Client: My target is a YCII-related domain-containing protein from Actinomycetes: MKHFVVTLEFTGTSMDQEVSAAQAAFAHRLYNKGALVLAGPFGDGEGGMAVLRCDSLEQAEKLYRDSPVIRSGHATFKVREWKVLLGEI

The starting design is a 91-residue minibinder: MKEKYRKLLKRLLKEYRESLDDDAAKDAVFAKVVRLLQKASPDERDEIFEIFKEEYEEFVSESGGSDDDEDLAIFYKSVSSYYLYLKRKRR

Backbone model:
């Protein structure tokens, strides 16, 4: 299993409550399945970050492309493999 | 008030289980619980979660508590983690 960092940048000013709730559901489901290790918004509110645990970059991109904020156009994302040198996850 | 939450949460547990391999449907059901918790006061959130736990445990008990309830276990863990997130996030 490899780790991947997903960074999100919001494209607009706000999301409706439905999209926000759906994104929370998406993230918590992946977390409890073991595919999402960490997630949270940046302190400036302009986006967020998640750490995924899966087998390949393609798999990580496929997983997050289905997230509600990406599918609805409220955010864009980038995925990069992250090799953990220090710390435990 | 309690009976309204219990009826709703029992229905959502059934809907989640019946969604089979449809992740979008599962997320939609969970999103309904998220919205319920977001609108509730802190004290009501504690009550909602206690009722959800009771209904989950009863649902699992009625099905024999087998491993084929893996999806419901994920649902329960997801609701639990979101509830704890709301408790940690200053209310």
């Amino acid at each position: 299993m490899k780790h991947f960092v997903v960074t999100l940048e919001f494209t607009g000013t706000s999301m409706d409550q439905e999209v926000s709730a759906a994104q929370a559901a998406f993230a918590h489901r992946l977390y409890n399945k073991g595919a999402l290790v960490l997630a949270g918004p940046f302190g400036d509110g302009e986006g967020g970050m998640a750490v995924l645990r899966c087998d390949s970059l393609e798999q990580a991109e496929k997983l997050y492309r289905d997230s509600p904020v990406i599918r609805s156009g409220h955010a864009t994302f980038k995925v990069r493999e992250w090799k953990v040198l220090l710390g435990e996850i | 008030m309690k009976e309204k939450y219990r009826k709703l949460l029992k229905r959502l547990l059934k809907e989640y289980r019946e969604s089979l391999d449809d992740d979008a449907a599962k997320d939609a059901v969970f999103a309904k619980v998220v919205r319920l918790l977001q609108k509730a006061s802190p004290d009501e959130r504690d009550e909602i979660f206690e009722i959800f736990k009771e209904e989950y445990e009863e649902f699992v008990s009625e099905s024999g508590g087998s491993d084929d309830d893996e999806d419901l276990a994920i649902f329960y863990k997801s609701v639990s983690s979101y509830y704890l997130y709301l408790k940690r996030k200053r209310r």

Where do they meet?

Consultant: On a helical stretch of the target, from Gln17 to Lys33. The binder's helix 2 covers target Ala21 and Ala25, with salt bridges to Glu18, Arg29 and Lys33. Its helix 4 meets target His28, Asn32 and Lys33. All structures and binding effects here are computed, reflecting a model's judgment of the interface rather than measurement.

Client: What does Y16I do to the binder?

Consultant: It is predicted to be harmless, ranking about level with the start. Tyr16, in helix 1, only grazes target Arg29, and isoleucine makes no lasting contact, so there is probably little to lose. The start remains the incumbent.

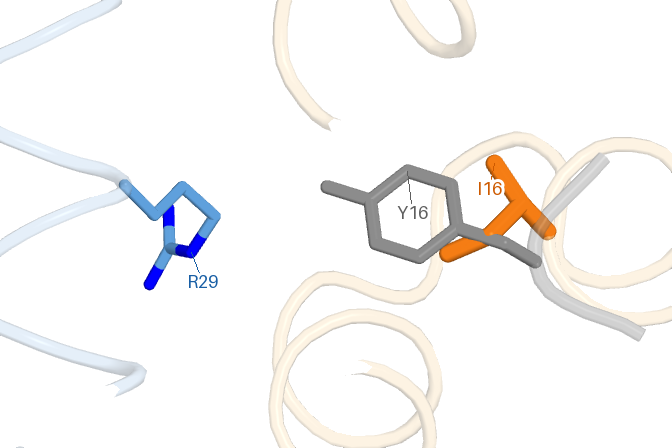
Y16I near target Arg29, with the old side chain gray, the new one orange and target residues blue. Dashes in these pictures mark polar contacts in a single prediction; only those that persist from model to model count as bonds in the text.

Client: And F30W, Q38E, I74N and K77E together?

Consultant: That mutant ranks worse. In the incumbent's helix 2, Phe30 rests against target Ala25 and His28, and Gln38 brushes Gln17. In helix 4, Ile74 meets target Lys33 and Lys77 meets Asn32. The mutant cannot be placed reliably, and no single mutation can be blamed.

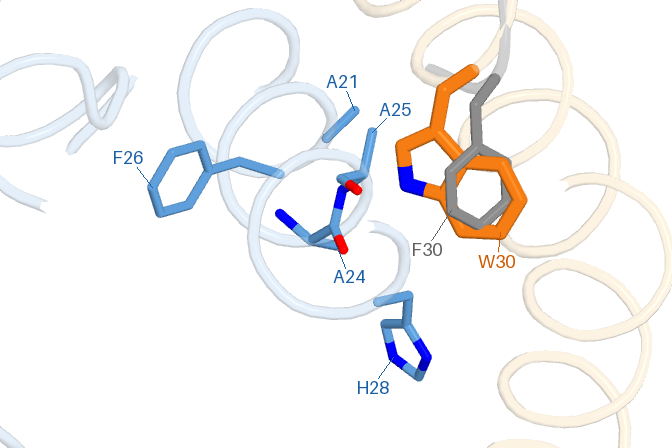
F30W, overlaid on the earlier pose, with target Ala21, Ala24, Ala25, Phe26 and His28.

Client: What about F30L, Q38H, S78H and Y82N?

Consultant: They come out behind in the prediction. Binder Phe30, Ser78 and Tyr82 all touch target His28, and Ser78 hydrogen-bonds to Asn32. Rebuilding that cluster may be disruptive, but the binding geometry is uncertain and the effects are inseparable.

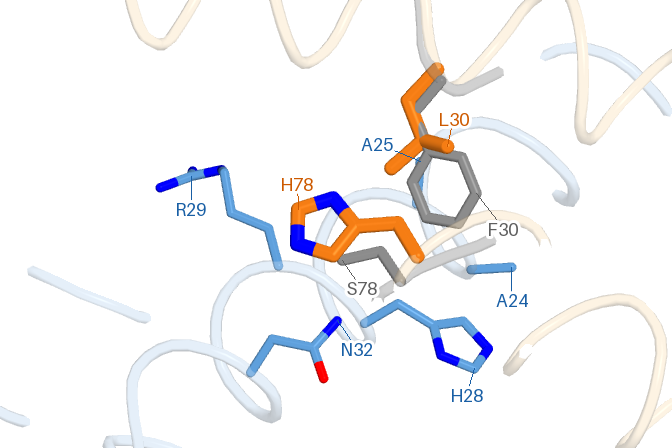
S78H and F30L with target Ala24, Ala25, His28, Arg29 and Asn32.

Client: How does K77M fare?

Consultant: Predicted affinity is lower. Lys77 lies against target Asn32, while the methionine mutant finds no dependable placement. Methionine keeps the length but loses the charged tip, which may matter in these polar surroundings.

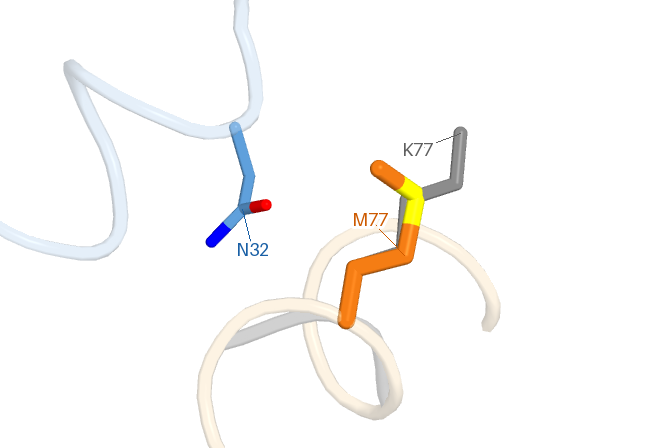
K77M, overlaid on the earlier pose, with target Asn32.

Client: And Y82S?

Consultant: It is predicted to be harmful. Tyr82 sets its ring against target His28, a surface serine is probably too small to cover. The mutant's position on the target is unresolved.

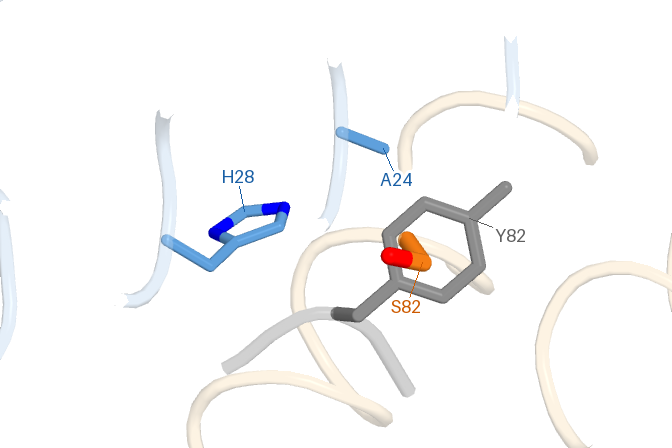
Y82S with target Ala24 and His28.

Client: What about Y82T?

Consultant: It ranks worse than the incumbent, again without a trustworthy arrangement. Threonine's extra methyl seems no substitute for a ring beside target His28.

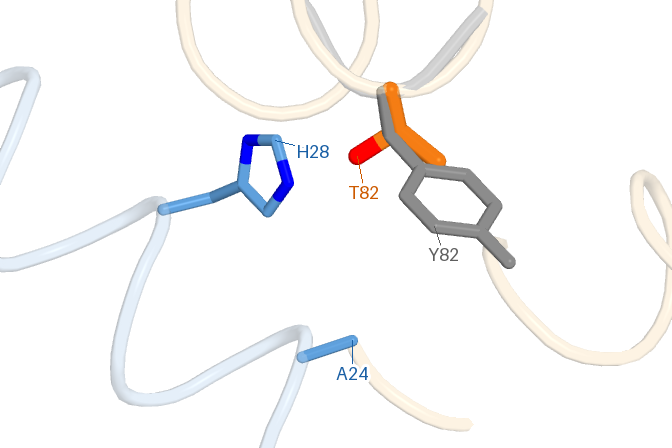
Y82T, overlaid on the earlier pose, with target Ala24 and His28.

Client: What happens with F30Y?

Consultant: Predicted affinity decreases. Tyrosine adds a hydroxyl to the ring lying against target Ala25 and His28. It may not suit that spot, but the modelled complex is too uncertain to show why.

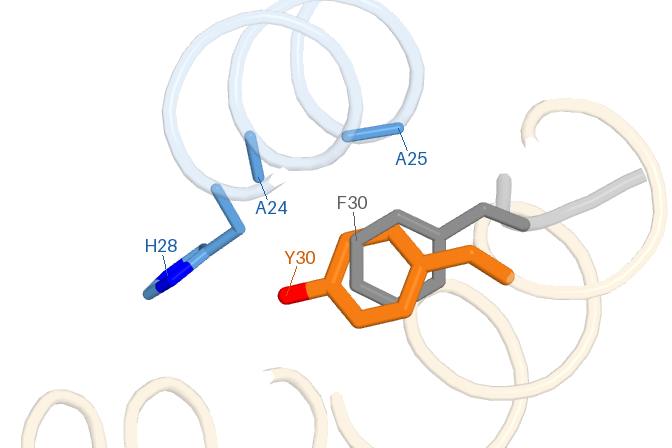
F30Y with target Ala24, Ala25 and His28.

Client: And D27W?

Consultant: It comes out behind in the prediction. Asp27, in helix 2, forms a salt bridge with target Arg29. Tryptophan is bulky and cannot pair with that charge, which may be why no convincing complex emerges. The start is still the incumbent.

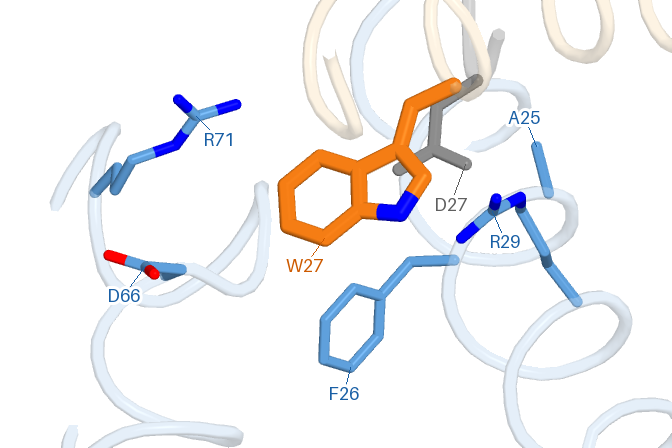
D27W with target Ala25, Phe26, Arg29, Asp66 and Arg71.

Client: What does V34I do?

Consultant: Predicted affinity is much higher. Val34, in helix 2, reaches only target Ala21, whereas Ile34 also covers Ala24 and Ala25. Alanines leave a shallow nonpolar surface, which the extra carbon plausibly fills better. Binder Asp27 also gains contact with target Phe26. This mutant becomes the incumbent.

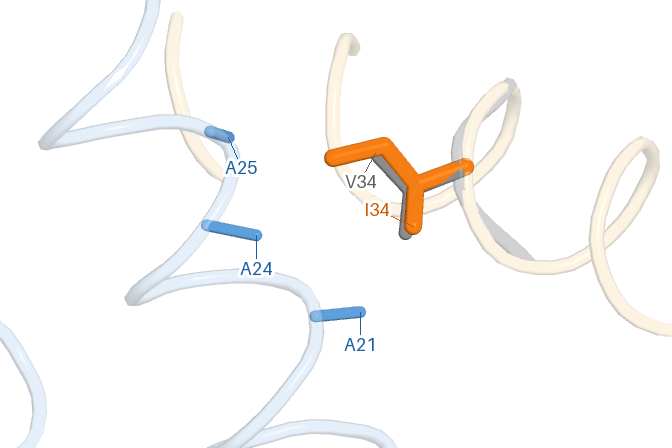
V34I with target Ala21, Ala24 and Ala25.

Client: And S81A on that background?

Consultant: It ranks far worse. Ser81, in helix 4, hydrogen-bonds to target His28 and Asn32, while alanine merely skims His28. Binder Asp27 also loses target Phe26, and Lys77 loses Asn32, although Asp23 gains a salt bridge to Lys33. The hydroxyl appears to hold helix 4 in position.

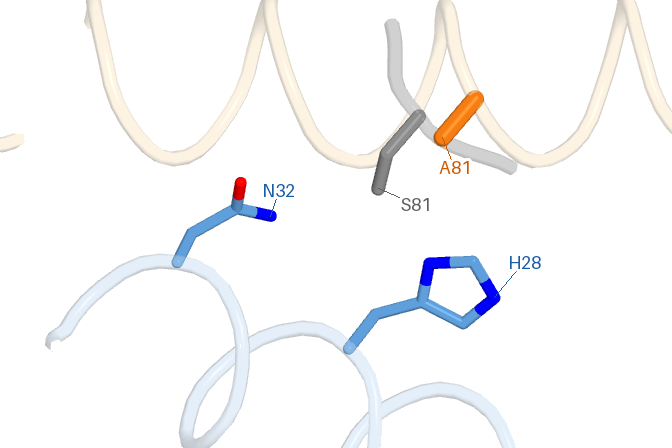
S81A with target His28 and Asn32.

Client: How about D27A?

Consultant: Predicted affinity decreases sharply. Asp27 now touches target Ala25 and Phe26 while pairing with Arg29, and the alanine mutant has no reliable placement. With both a small and a large replacement behind, the missing charge is the likelier cause.

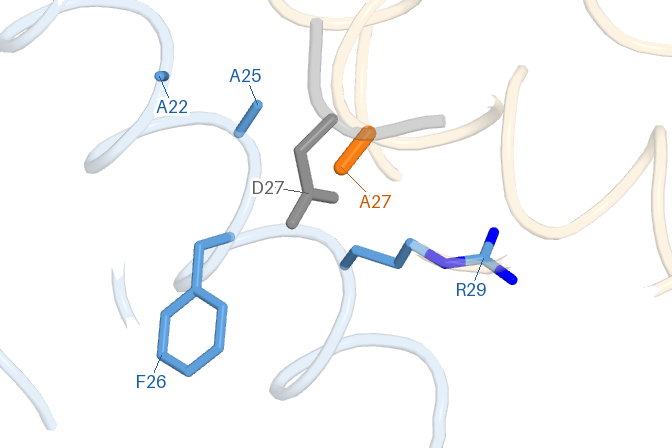
D27A with target Ala22, Ala25, Phe26 and Arg29.

Client: And I74M?

Consultant: It comes out far behind in the prediction. Ile74 leans on target Lys33, but methionine meets Asn32 instead. Binder Lys77 loses its packing with target Asn32, Ser78 with His28, and Asp27 with Phe26, despite added contacts at Arg29 and Lys33. Isoleucine's compact, branched shape may seat the helix better.

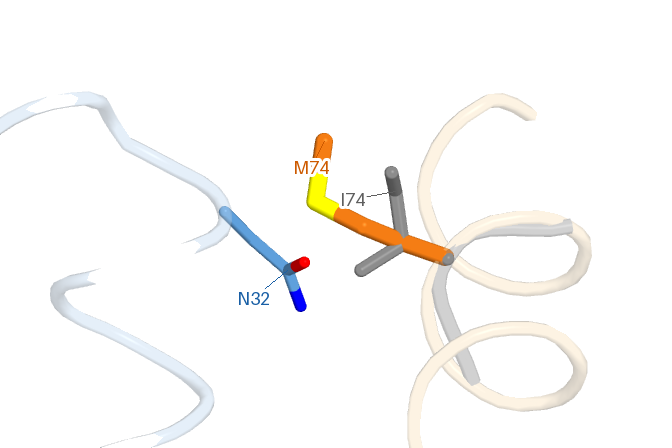
I74M with target Asn32, the old binder overlaid on the new pose.

Client: What does Y85L do?

Consultant: It is predicted to be helpful. Tyr85, in helix 4, has no persistent target contact, and leucine only grazes target His28, so the contacts hardly explain the gain. The incumbent now carries V34I and Y85L.

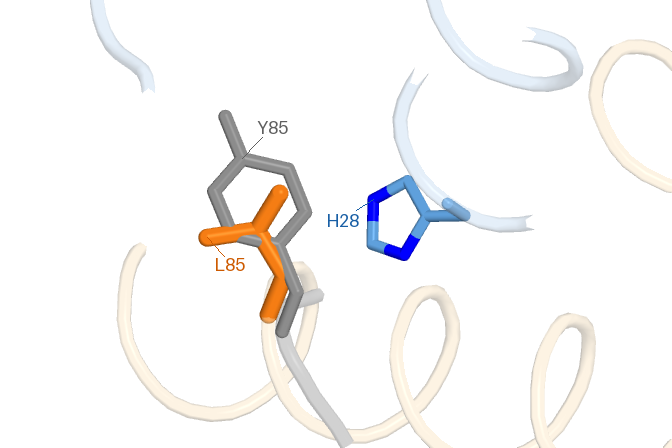
Y85L with target His28.

Client: What about K2I, F30G, R35L and Q38M together?

Consultant: Predicted affinity increases. Arg35 touches only target Ala21 in the incumbent, while Leu35 reaches Gln17 and Glu18 too. Gln38 has no stable contact, while Met38 lies along target Gln17, Ser20 and Ala21. Binder Lys39 gains Gln17, and Lys26 and Asp27 settle against Arg29, though Asp27 leaves Ala25.

Gly30 gives up the ring's packing and just brushes target Ala25, so Phe30 is dispensable in this setting. Position 2, in helix 1, stays clear of the interface. Broader nonpolar coverage may explain the gain, but no mutation is isolated. The whole set enters the incumbent.

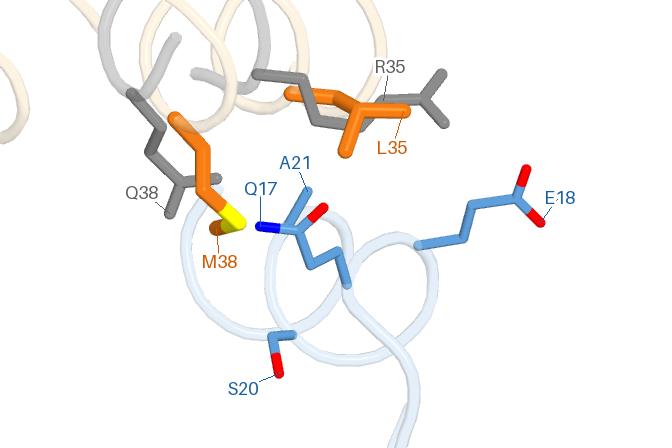
R35L and Q38M with target Gln17, Glu18, Ser20 and Ala21.

Client: And I74Y?

Consultant: It ranks far worse. Ile74 now touches target Arg29, Asn32 and Lys33, and tyrosine lets go of Arg29. Binder Lys26 also loses Arg29, and Ser78 its hydrogen bond to Asn32. As with methionine, a longer side chain seems to unsettle its neighbors.

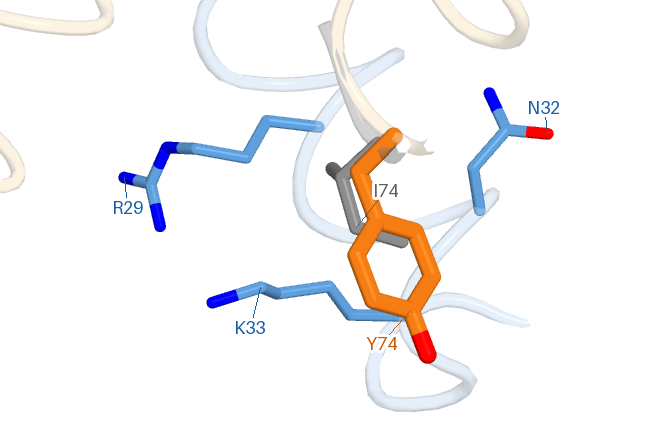
I74Y with target Arg29, Asn32 and Lys33.

Client: What about D27L, A31Y, L35Y and L85N?

Consultant: Predicted affinity is much lower, and no credible complex forms. The mutant removes Asp27's salt bridge to target Arg29, puts rings where Ala31 meets target Ala21 and Ala22 and where Leu35 meets Gln17, Glu18 and Ala21, and makes position 85 polar. Lost charge and crowding are plausible causes, but cannot be separated. The incumbent stays.

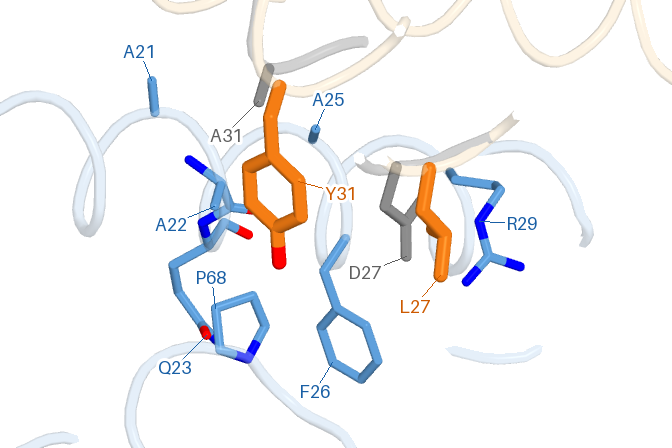
D27L and A31Y, overlaid on the earlier pose, with target Ala21, Ala22, Gln23, Ala25, Phe26, Arg29 and Pro68.

Client: Which design is best overall?

Consultant: The one with K2I, F30G, V34I, R35L, Q38M and Y85L. It ranks far better than the start, with a confidently predicted interface: MIEKYRKLLKRLLKEYRESLDDDAAKDAVGAKVILLLMKASPDERDEIFEIFKEEYEEFVSESGGSDDDEDLAIFYKSVSSYYLLLKRKRR

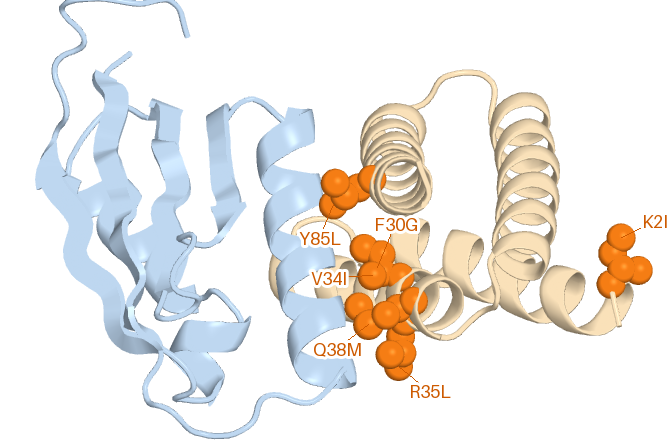
The final complex, with the target pale blue, the binder pale orange and side chains differing from the start as orange spheres.

Client: So what does this target want?

Consultant: The predictions favor nonpolar side chains from helix 2 over the target's alanines, most clearly isoleucine at binder position 34. Leu35 and Met38 extend that cover toward target Gln17, beside small residues at 30 and 31, though these are supported only in combination. Target Arg29 is matched by binder Asp27, with Asp23 adding another salt bridge.

On helix 4, the predictions favor compact Ile74, Lys77 against target Asn32, and Ser78 and Ser81 hydrogen-bonding around His28 and Asn32. They also prefer Tyr82's ring against target Ala24 and His28, and leucine over tyrosine at 85.

They argue against removing the charge at 27 or 77, dropping the hydroxyl at 81, lengthening 74, shrinking 82 to a small polar residue, or enlarging the ring at 30.